Design review of a nanobody against a Moraxella lincolnii DUF11 protein

Target, a DUF11 domain-containing protein from Moraxella lincolnii (possibly one domain of it): MPLNAQTQLVRGNVIEYHVYLTNTNNDRIRTMKANITISNGVQLLGAVSPEATMGSVDGQNFYPMPLRTQVGGQIQPILLGQYKALQWQIEDVGLNQTANVSYRVVVE

Starting nanobody: QVQLQESGGGVVGPGGSLRLACAFSGRGFSRTIIAWFRQTPGEERDFVAAINGAGTPLSYGDFVEGRFTITRDNAKNTVNLQMNFLKPEDTADYYCAAAEGTSLYFYFKYWGQGTQVTVSS

Predicted complex (target, then binder):
Amino acid sequence: MPLNAQTQLVRGNVIEYHVYLTNTNNDRIRTMKANITISNGVQLLGAVSPEATMGSVDGQNFYPMPLRTQVGGQIQPILLGQYKALQWQIEDVGLNQTANVSYRVVVE
Amino acid sequence: QVQLQESGGGVVGPGGSLRLACAFSGRGFSRTIIAWFRQTPGEERDFVAAINGAGTPLSYGDFVEGRFTITRDNAKNTVNLQMNFLKPEDTADYYCAAAEGTSLYFYFKYWGQGTQVTVSS
């Protein structure tokens, strides 16, 4: 039975994503960028590694993280679940070196 | 354009006091959230304090522990940080910053060049 042929997603399940970026271009050292979109039906939960450089609450406009809000007259970072997209800028990735970004989502 | 300039940094002994000032130029001072951050070399900036356009303090970083007071002077277009009972751990570059954004969310877009605070024994 091919277990990898079927993914079962249940509300409350946590999925950890990894994105690997390898510098295979002619550049000896390269700044690598990763862009991810948080899919409908899940929310960003945490375990964002490394810390994201930019974030978007609408999937279109990106701002330096963390975005902040006021709750009860207090400033706080917005909830991670409000982000619809994240961006990383990873500097100094050498030729044939690999950068990794990761994050967790929860199924709604 | 919005510009910020810090002043008032210096060297002080443990338990001493300093008063930092953030001079704001440009449009929108009276509506702008102003904050103080601090940074030591090799570390990320730490949030210190913020104040809204009406002059109400919004929050303080946990490490402040009641020792710092943020205030606003609309006549001089300045935001001040009174720092009392200073500890060696308070040694850092102090930056003021001005927010941009919506009523739902914002980020600190404008930054001063910083003023050094050194607390030495």

The site centred on the target's strand residues Leu67, Arg68 and Thr69. Loops supplied Val57, Tyr63, Pro64 and Pro66 before the strand, and Gln70, Val71, Gly73, Gln74, Ile75 and Ile78 after it. The starting nanobody met the strand with CDR3 residues 104 to 108 and reached Gln74 and Ile75 with Leu58 of CDR2. Numbering is sequential along each chain and follows no antibody scheme.

All structures and binding outcomes described here were computed, and none was measured. Each step made substitutions in the template, meaning the best design up to that point, and was judged against it.

1. Following Y105P in CDR3, predicted binding was greatly reduced. The binder's Tyr105 had rested against target Val57, Tyr63 and Leu67, and the proline variant could not be placed reliably. Proline removes the aromatic ring and constrains the backbone, either of which could have spoiled the fit to this hydrophobic patch.

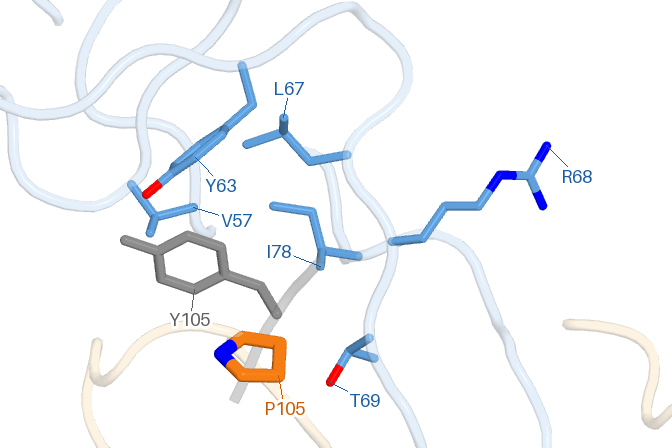
Y105P beside target Val57, Tyr63 and Leu67, with the old side chain gray, the new one orange and target residues blue. The close-ups each come from a single predicted structure, whose polar contacts are dashed; only those that persist from model to model count as bonds in the text.

2. F106Q was tried in CDR3, and binding dropped sharply, per the model. The binder's Phe106 had made a backbone-to-backbone hydrogen bond with target Arg68 while covering Arg68, Thr69 and Ile75. With glutamine, no dependable binding mode emerged. Since glutamine can make the same backbone bond, the loss of nonpolar surface was the likelier cause.

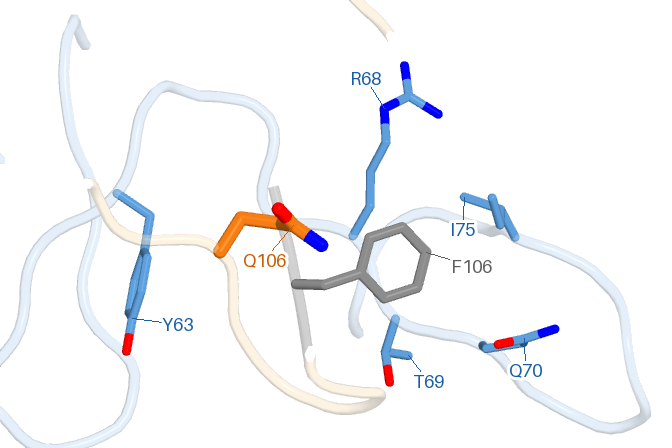
F106Q with target Arg68, Thr69 and Ile75.

3. Predicted affinity after L58R and S59N in CDR2, with F106L in CDR3, stood above that of the template. Arg58 kept leucine's contact with target Ile75 and exchanged a backbone hydrogen bond to Gln74 for bonds to Gln70 and the Gly73 backbone. Asn59 settled against target Gln74 and Ile75, which serine had only grazed, and bonded to the Ile75 backbone. Leu106 retained the backbone bond with target Arg68 and lay against Gln70 and Ile75.

Elsewhere, the binder's Phe47 reached target Ile75, and the backbones of its Thr102 and Leu104 bonded to Gln70, the latter giving up Thr69. Longer polar side chains in CDR2 plausibly suited the exposed backbone of the target loop, though no single substitution could be credited. All three were carried forward.

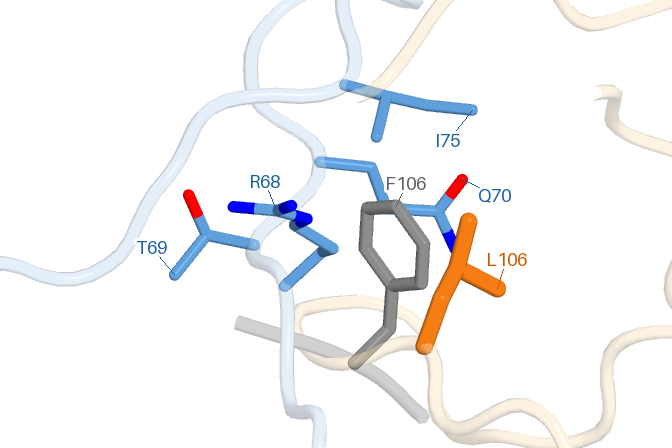
F106L with target Arg68, Thr69, Gln70 and Ile75.

4. S103E and Y107L, both in CDR3, left the nanobody a much weaker predicted binder. Ser103 had only brushed target Gln70, whereas Tyr107 had leaned on Tyr63 and Pro64. The variant had no convincing placement. Aromatic rings sit well against tyrosine and proline, so losing one may have mattered, but the new negative charge could also have contributed.

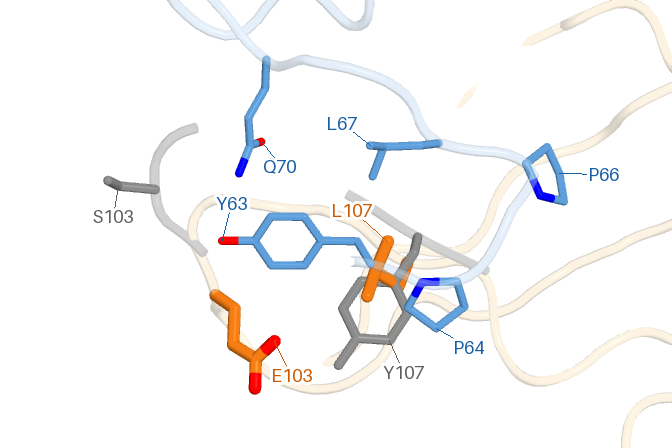
S103E and Y107L laid onto the template's pose, near target Tyr63, Pro64 and Gln70.

5. Following S103A, modelled binding was essentially unaltered, and the template was retained. Alanine, like serine, made only marginal contact with target Gln70, suggesting that the hydroxyl added little at this point in CDR3.

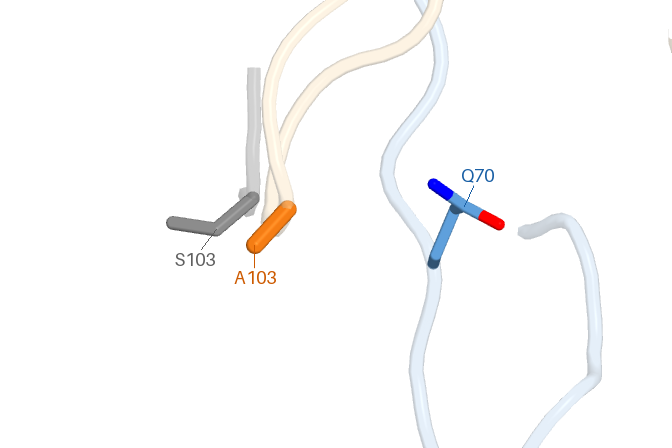
S103A beside target Gln70.

6. L104Y and L106I were tried together in CDR3, and computed binding rose. Tyr104 preserved the backbone pairing with target Gln70 and added contacts with Thr69 and Val71. Ile106 kept the backbone bond with target Arg68 and now lay against that residue as well as Gln70 and Ile75. The binder's Phe47 also met target Arg68, and its Tyr107 met Leu67. A broad ring and a strand-favoring, beta-branched residue may have filled out the space around the paired backbones, although their effects were not separated. Both entered the template.

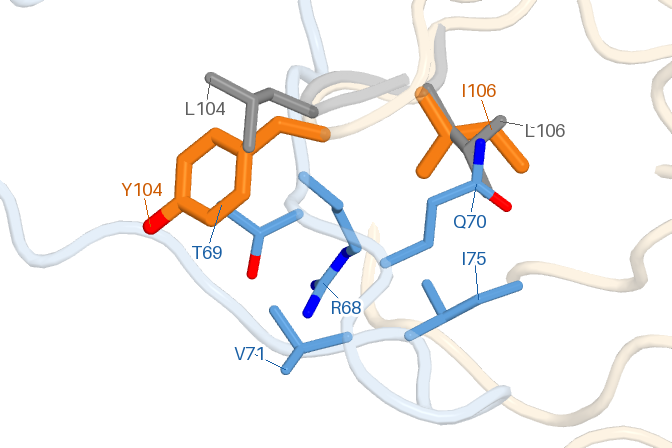
L104Y and L106I with target Arg68 through Val71 and Ile75.

7. Expected affinity after Y104D, I106V and Y107V stood far below that of the template. The original CDR3 residues had together covered the target from Tyr63 and Pro64, along the strand, to Val71 and Ile75. Their replacements yielded no trustworthy complex. Every side chain shrank and one became charged, so lost nonpolar coverage was a reasonable explanation for the combined effect.

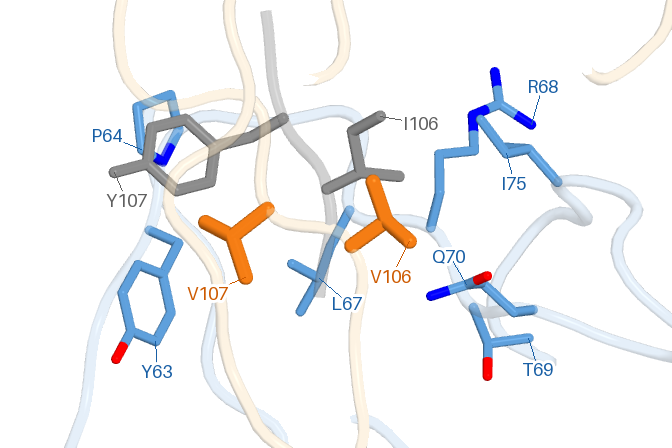
I106V and Y107V with target Tyr63, Pro64, Arg68 and Ile75.

8. N59D, Y104E and F108A made the nanobody a far weaker binder in the model, which found no reliable arrangement for it. Asn59 had bonded to the target's Ile75 backbone, Tyr104 had covered Thr69 and Val71, and Phe108 in CDR3 had scarcely reached Pro66. Aspartate lacks asparagine's side-chain hydrogen bond donor, and glutamate puts a charge in place of a ring. Either could have hurt, and a role for the binder's Phe108 was not excluded.

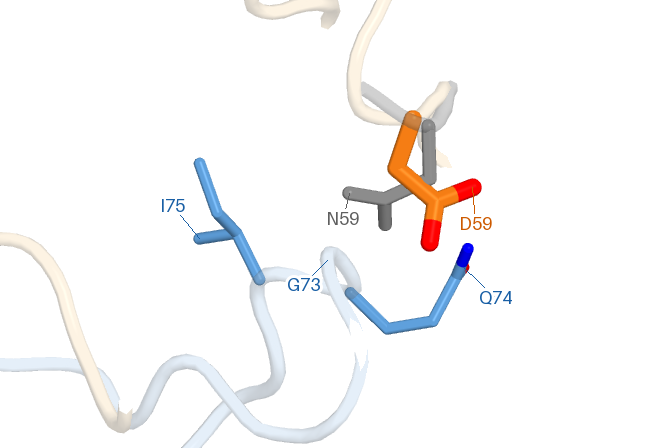
N59D laid onto the template's pose, beside target Gly73, Gln74 and Ile75.

9. Following Y107W, predicted binding was enhanced. Tryptophan stayed on target Tyr63 and Pro64 without tyrosine's contact with Leu67. Hydrogen bonds to target Gln70 were gained from the binder's Arg58 and Tyr105 backbone. In the framework, Phe37 moved from target Pro66 to Arg68, while Phe47 left Arg68 and Trp111 left Pro66. The larger ring probably fitted the tyrosine and proline surface better, although the benefit could also have come through these wider adjustments. Trp107 joined the template.

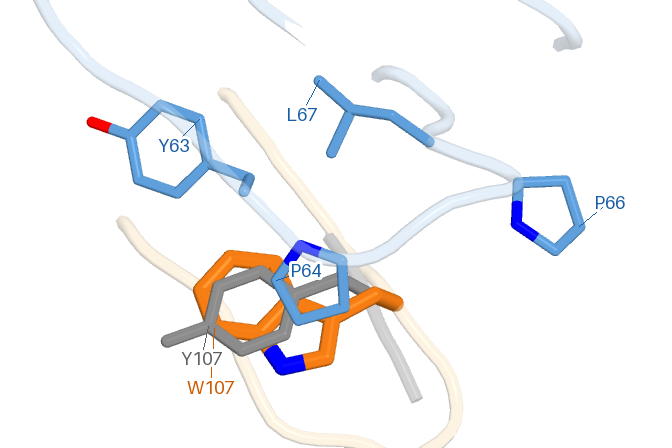
Y107W with target Tyr63, Pro64, Pro66 and Leu67.

10. I33H was tried in CDR1, and binding held about steady, per the model. Isoleucine had skimmed target Gln70, and histidine skimmed Gln70 and Ile75, as might be expected at the rim of an interface. The binder's Arg58 lost its bond to target Gln70 and its Tyr105 lost contact with Val57, at no evident cost. The substitution was not adopted.

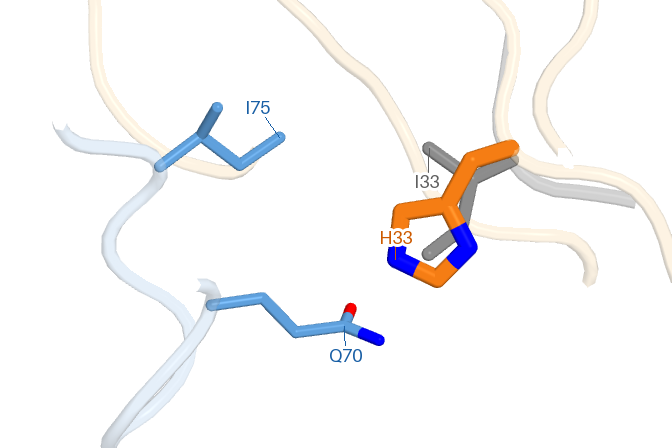
I33H near target Gln70 and Ile75.

11. Computed affinity after R58E and N59S stood far below that of the template. Glu58 still bonded to target Gln70 and touched Gly73 and Ile75. Ser59 kept the bond to the target's Ile75 backbone but no longer fitted closely against Gln74 and Ile75. The binder also lost the backbone bonds from Thr102 and Tyr105 to target Gln70, and the contact of Phe37 with Arg68. The charge reversal, the shorter side chain or both may have loosened CDR3's seating, since the local contacts alone hardly explained so large a fall.

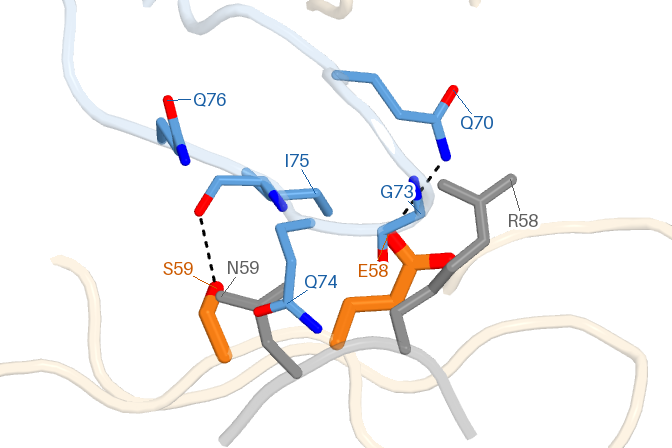
R58E and N59S with target Gln70 and Gly73 through Gln76.

12. A50L and R58E, both in CDR2, left the nanobody a weaker predicted binder. Leu50 pressed on target Ile75, which alanine had hardly reached, but Glu58 lacked arginine's bond to Gln70 and only grazed Gly73, Gln74 and Ile75. Among other shifts, the binder's Ile33 gained contact with target Ile75 as its Phe47 lost it, and its Asn59 left Gln74. A second decline with Glu58 suggested that arginine suited this loop better, though that substitution was never made alone.

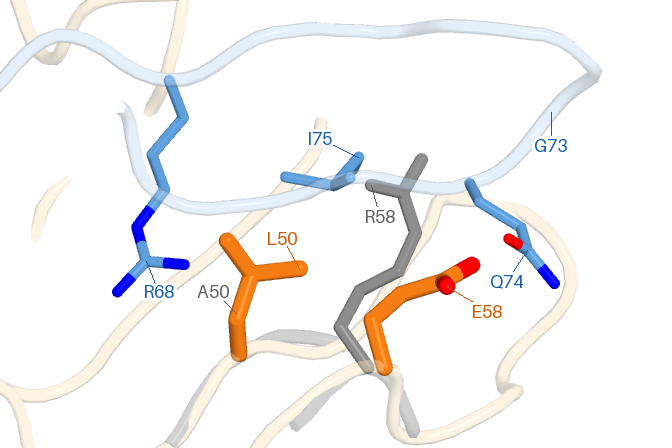
A50L and R58E near target Arg68, Gly73, Gln74 and Ile75, with the template laid onto the variant's pose.

13. Following R58L and I106N, modelled binding was severely reduced, with no well-defined complex. Arg58 had bonded to target Gln70, and Ile106 had sat among Arg68, Gln70 and Ile75. The starting nanobody had docked with Leu58, so suspicion fell more on the polar Asn106, echoing step 2, but the two effects could not be separated.

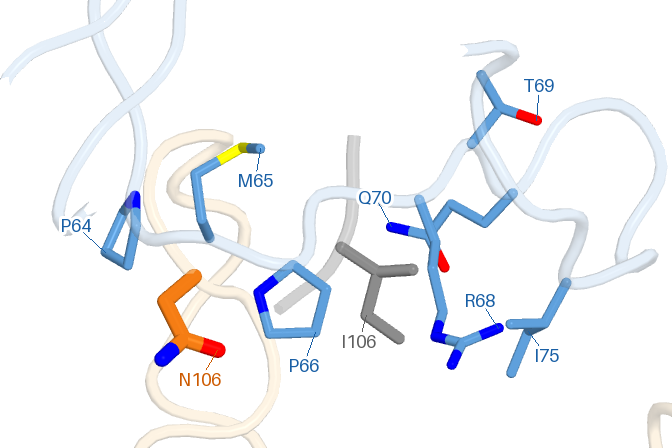
I106N laid onto the template's pose, with target Arg68, Gln70 and Ile75.

14. N59F, Y105S and I106Q were tried together, and predicted binding held roughly steady. The nanobody, however, docked differently. Phe59 lay on target Val57, Tyr63, Leu67 and Arg68, away from the loop that asparagine had held. Ser105 only brushed target Lys33, and Gln106 had no consistent partner. Phenylalanine had thus taken over much of the patch formerly under the binder's Tyr105, suggesting that this surface attracted an aromatic ring from either CDR. The result did not show that the original arrangement tolerated these polar residues, and the template was kept.

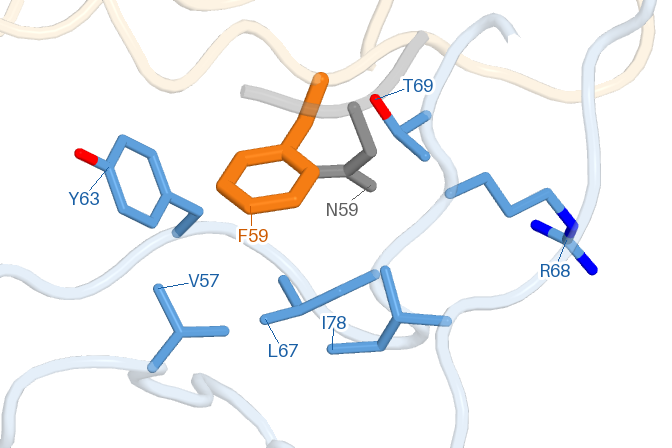
N59F with target Val57, Tyr63, Leu67 and Arg68, the template laid onto the variant's pose.

15. Expected affinity after N59Q, Y104W and Y105G stood far below that of the template, and the variant's position was unresolved. Asn59 had held target Gln74 and Ile75, Tyr104 had covered Thr69 and Val71, and Tyr105 had spanned Val57, Tyr63, Leu67, Thr69 and Ile78. Removing that last ring, with no aromatic residue at binder position 59 to stand in, was a plausible cause, though the other substitutions may have added to it.

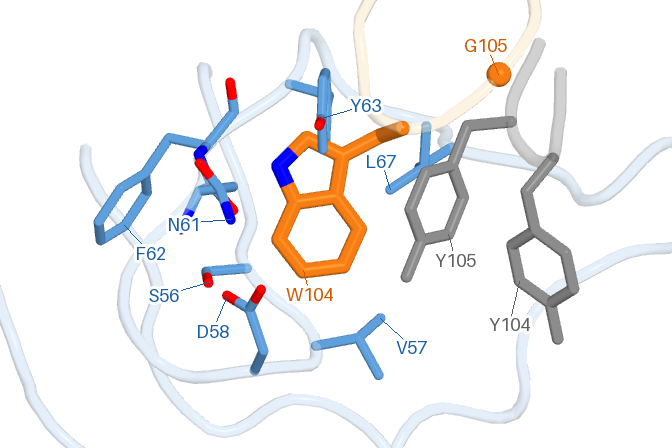
Y104W and Y105G laid onto the template's pose, near target Val57, Tyr63 and Leu67.

16. A50N, S103R and W107R left the nanobody a much weaker binder in the prediction, without a credible docking. Ala50 and Ser103 had been peripheral, near target Ile75 and Gln70 respectively, while Trp107 had rested on Tyr63 and Pro64. As in steps 4 and 7, the decline accompanied loss of the ring at binder position 107. That fitted an aromatic preference, although other positions had changed each time.

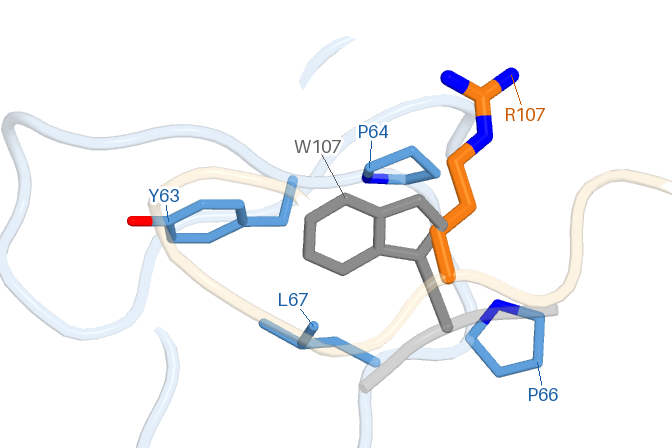
W107R laid onto the template's pose, with target Tyr63, Pro64, Pro66 and Leu67.

17. Following S103G, Y105Q and I106T, computed binding was greatly reduced, and no reliable complex formed in the model. Ser103 had made little contact, but Tyr105 had covered the target patch around Leu67 and Ile106 had bridged Arg68 and Ile75. Glutamine and threonine probably offered too little hydrophobic surface, and glycine may also have made CDR3 more flexible.

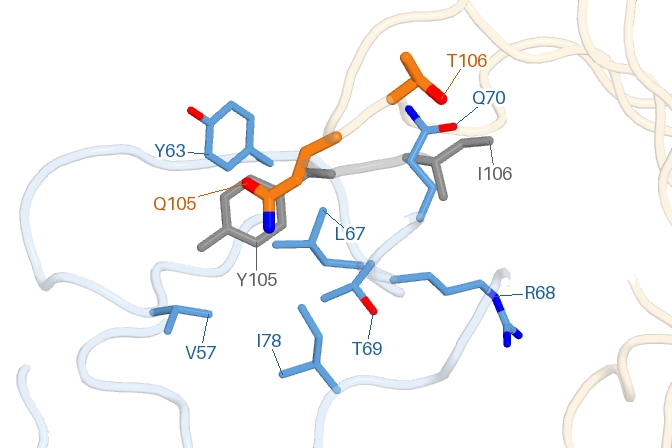
Y105Q and I106T laid onto the template's pose, with target Val57, Tyr63 and Leu67 through Gln70.

18. Y104W was tried alone, and binding dropped, per the model. Tryptophan maintained the backbone pairing with target Gln70 but lost tyrosine's contacts with Thr69 and Val71. The binder's Phe37 slid from target Arg68 to Pro66, its Phe47 left Ile75, and its Arg58 lost the Gln70 bond, while framework Glu44 and Arg45 gained contacts with target Glu51. The bulkier ring apparently fitted this spot less well and shifted the wider interface. Tyr104 was retained.

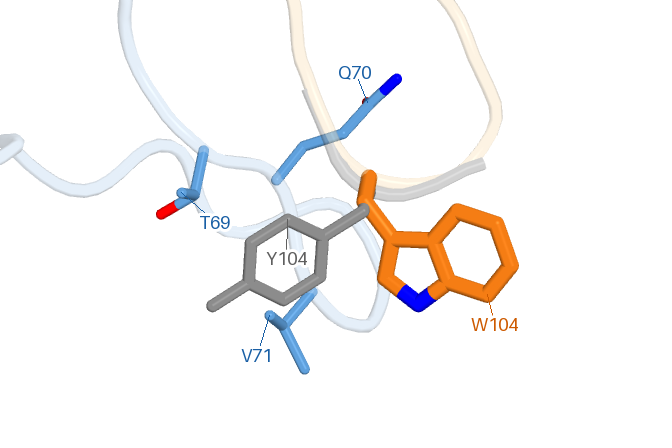
Y104W with target Thr69, Gln70 and Val71.

The best design overall was the template produced by step 9: QVQLQESGGGVVGPGGSLRLACAFSGRGFSRTIIAWFRQTPGEERDFVAAINGAGTPRNYGDFVEGRFTITRDNAKNTVNLQMNFLKPEDTADYYCAAAEGTSYYIWFKYWGQGTQVTVSS

It differed from the start by L58R, S59N, L104Y, F106I and Y107W. Its predicted binding was far better than the starting nanobody's, and its interface was modelled with moderate confidence.

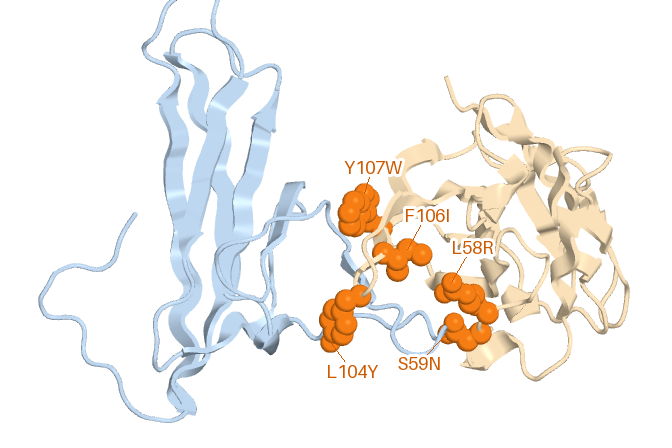
The whole final complex, with the target pale blue, the binder pale orange and the side chains that differ from the start as orange spheres.

The predictions favored a binder whose CDR3 paired its backbone with target Arg68 and Gln70 and covered the neighboring surface with hydrophobic side chains. That meant tyrosine at 104 over target Thr69 and Val71, tyrosine at 105 on the Val57, Tyr63 and Leu67 patch, a nonpolar residue such as isoleucine at 106 toward Ile75, and an aromatic at 107, preferably tryptophan, against Tyr63 and Pro64. In CDR2 they favored the hydrogen bond donors Arg58 and Asn59 against the target loop from Gln70 to Ile75, though these were only assessed in combinations. Framework Phe37 and Phe47 supported the interface at target Arg68 and Ile75, while binder positions 33 and 103 each tolerated a substitution without gain.

In this binding mode, the predictions argued against proline at 105, glutamine at 106 and tryptophan at 104. With less certainty, because the substitutions came in groups, they also disfavored acidic residues at 58, 59 and 104, other small or polar residues at 105 and 106, and loss of the ring at 107.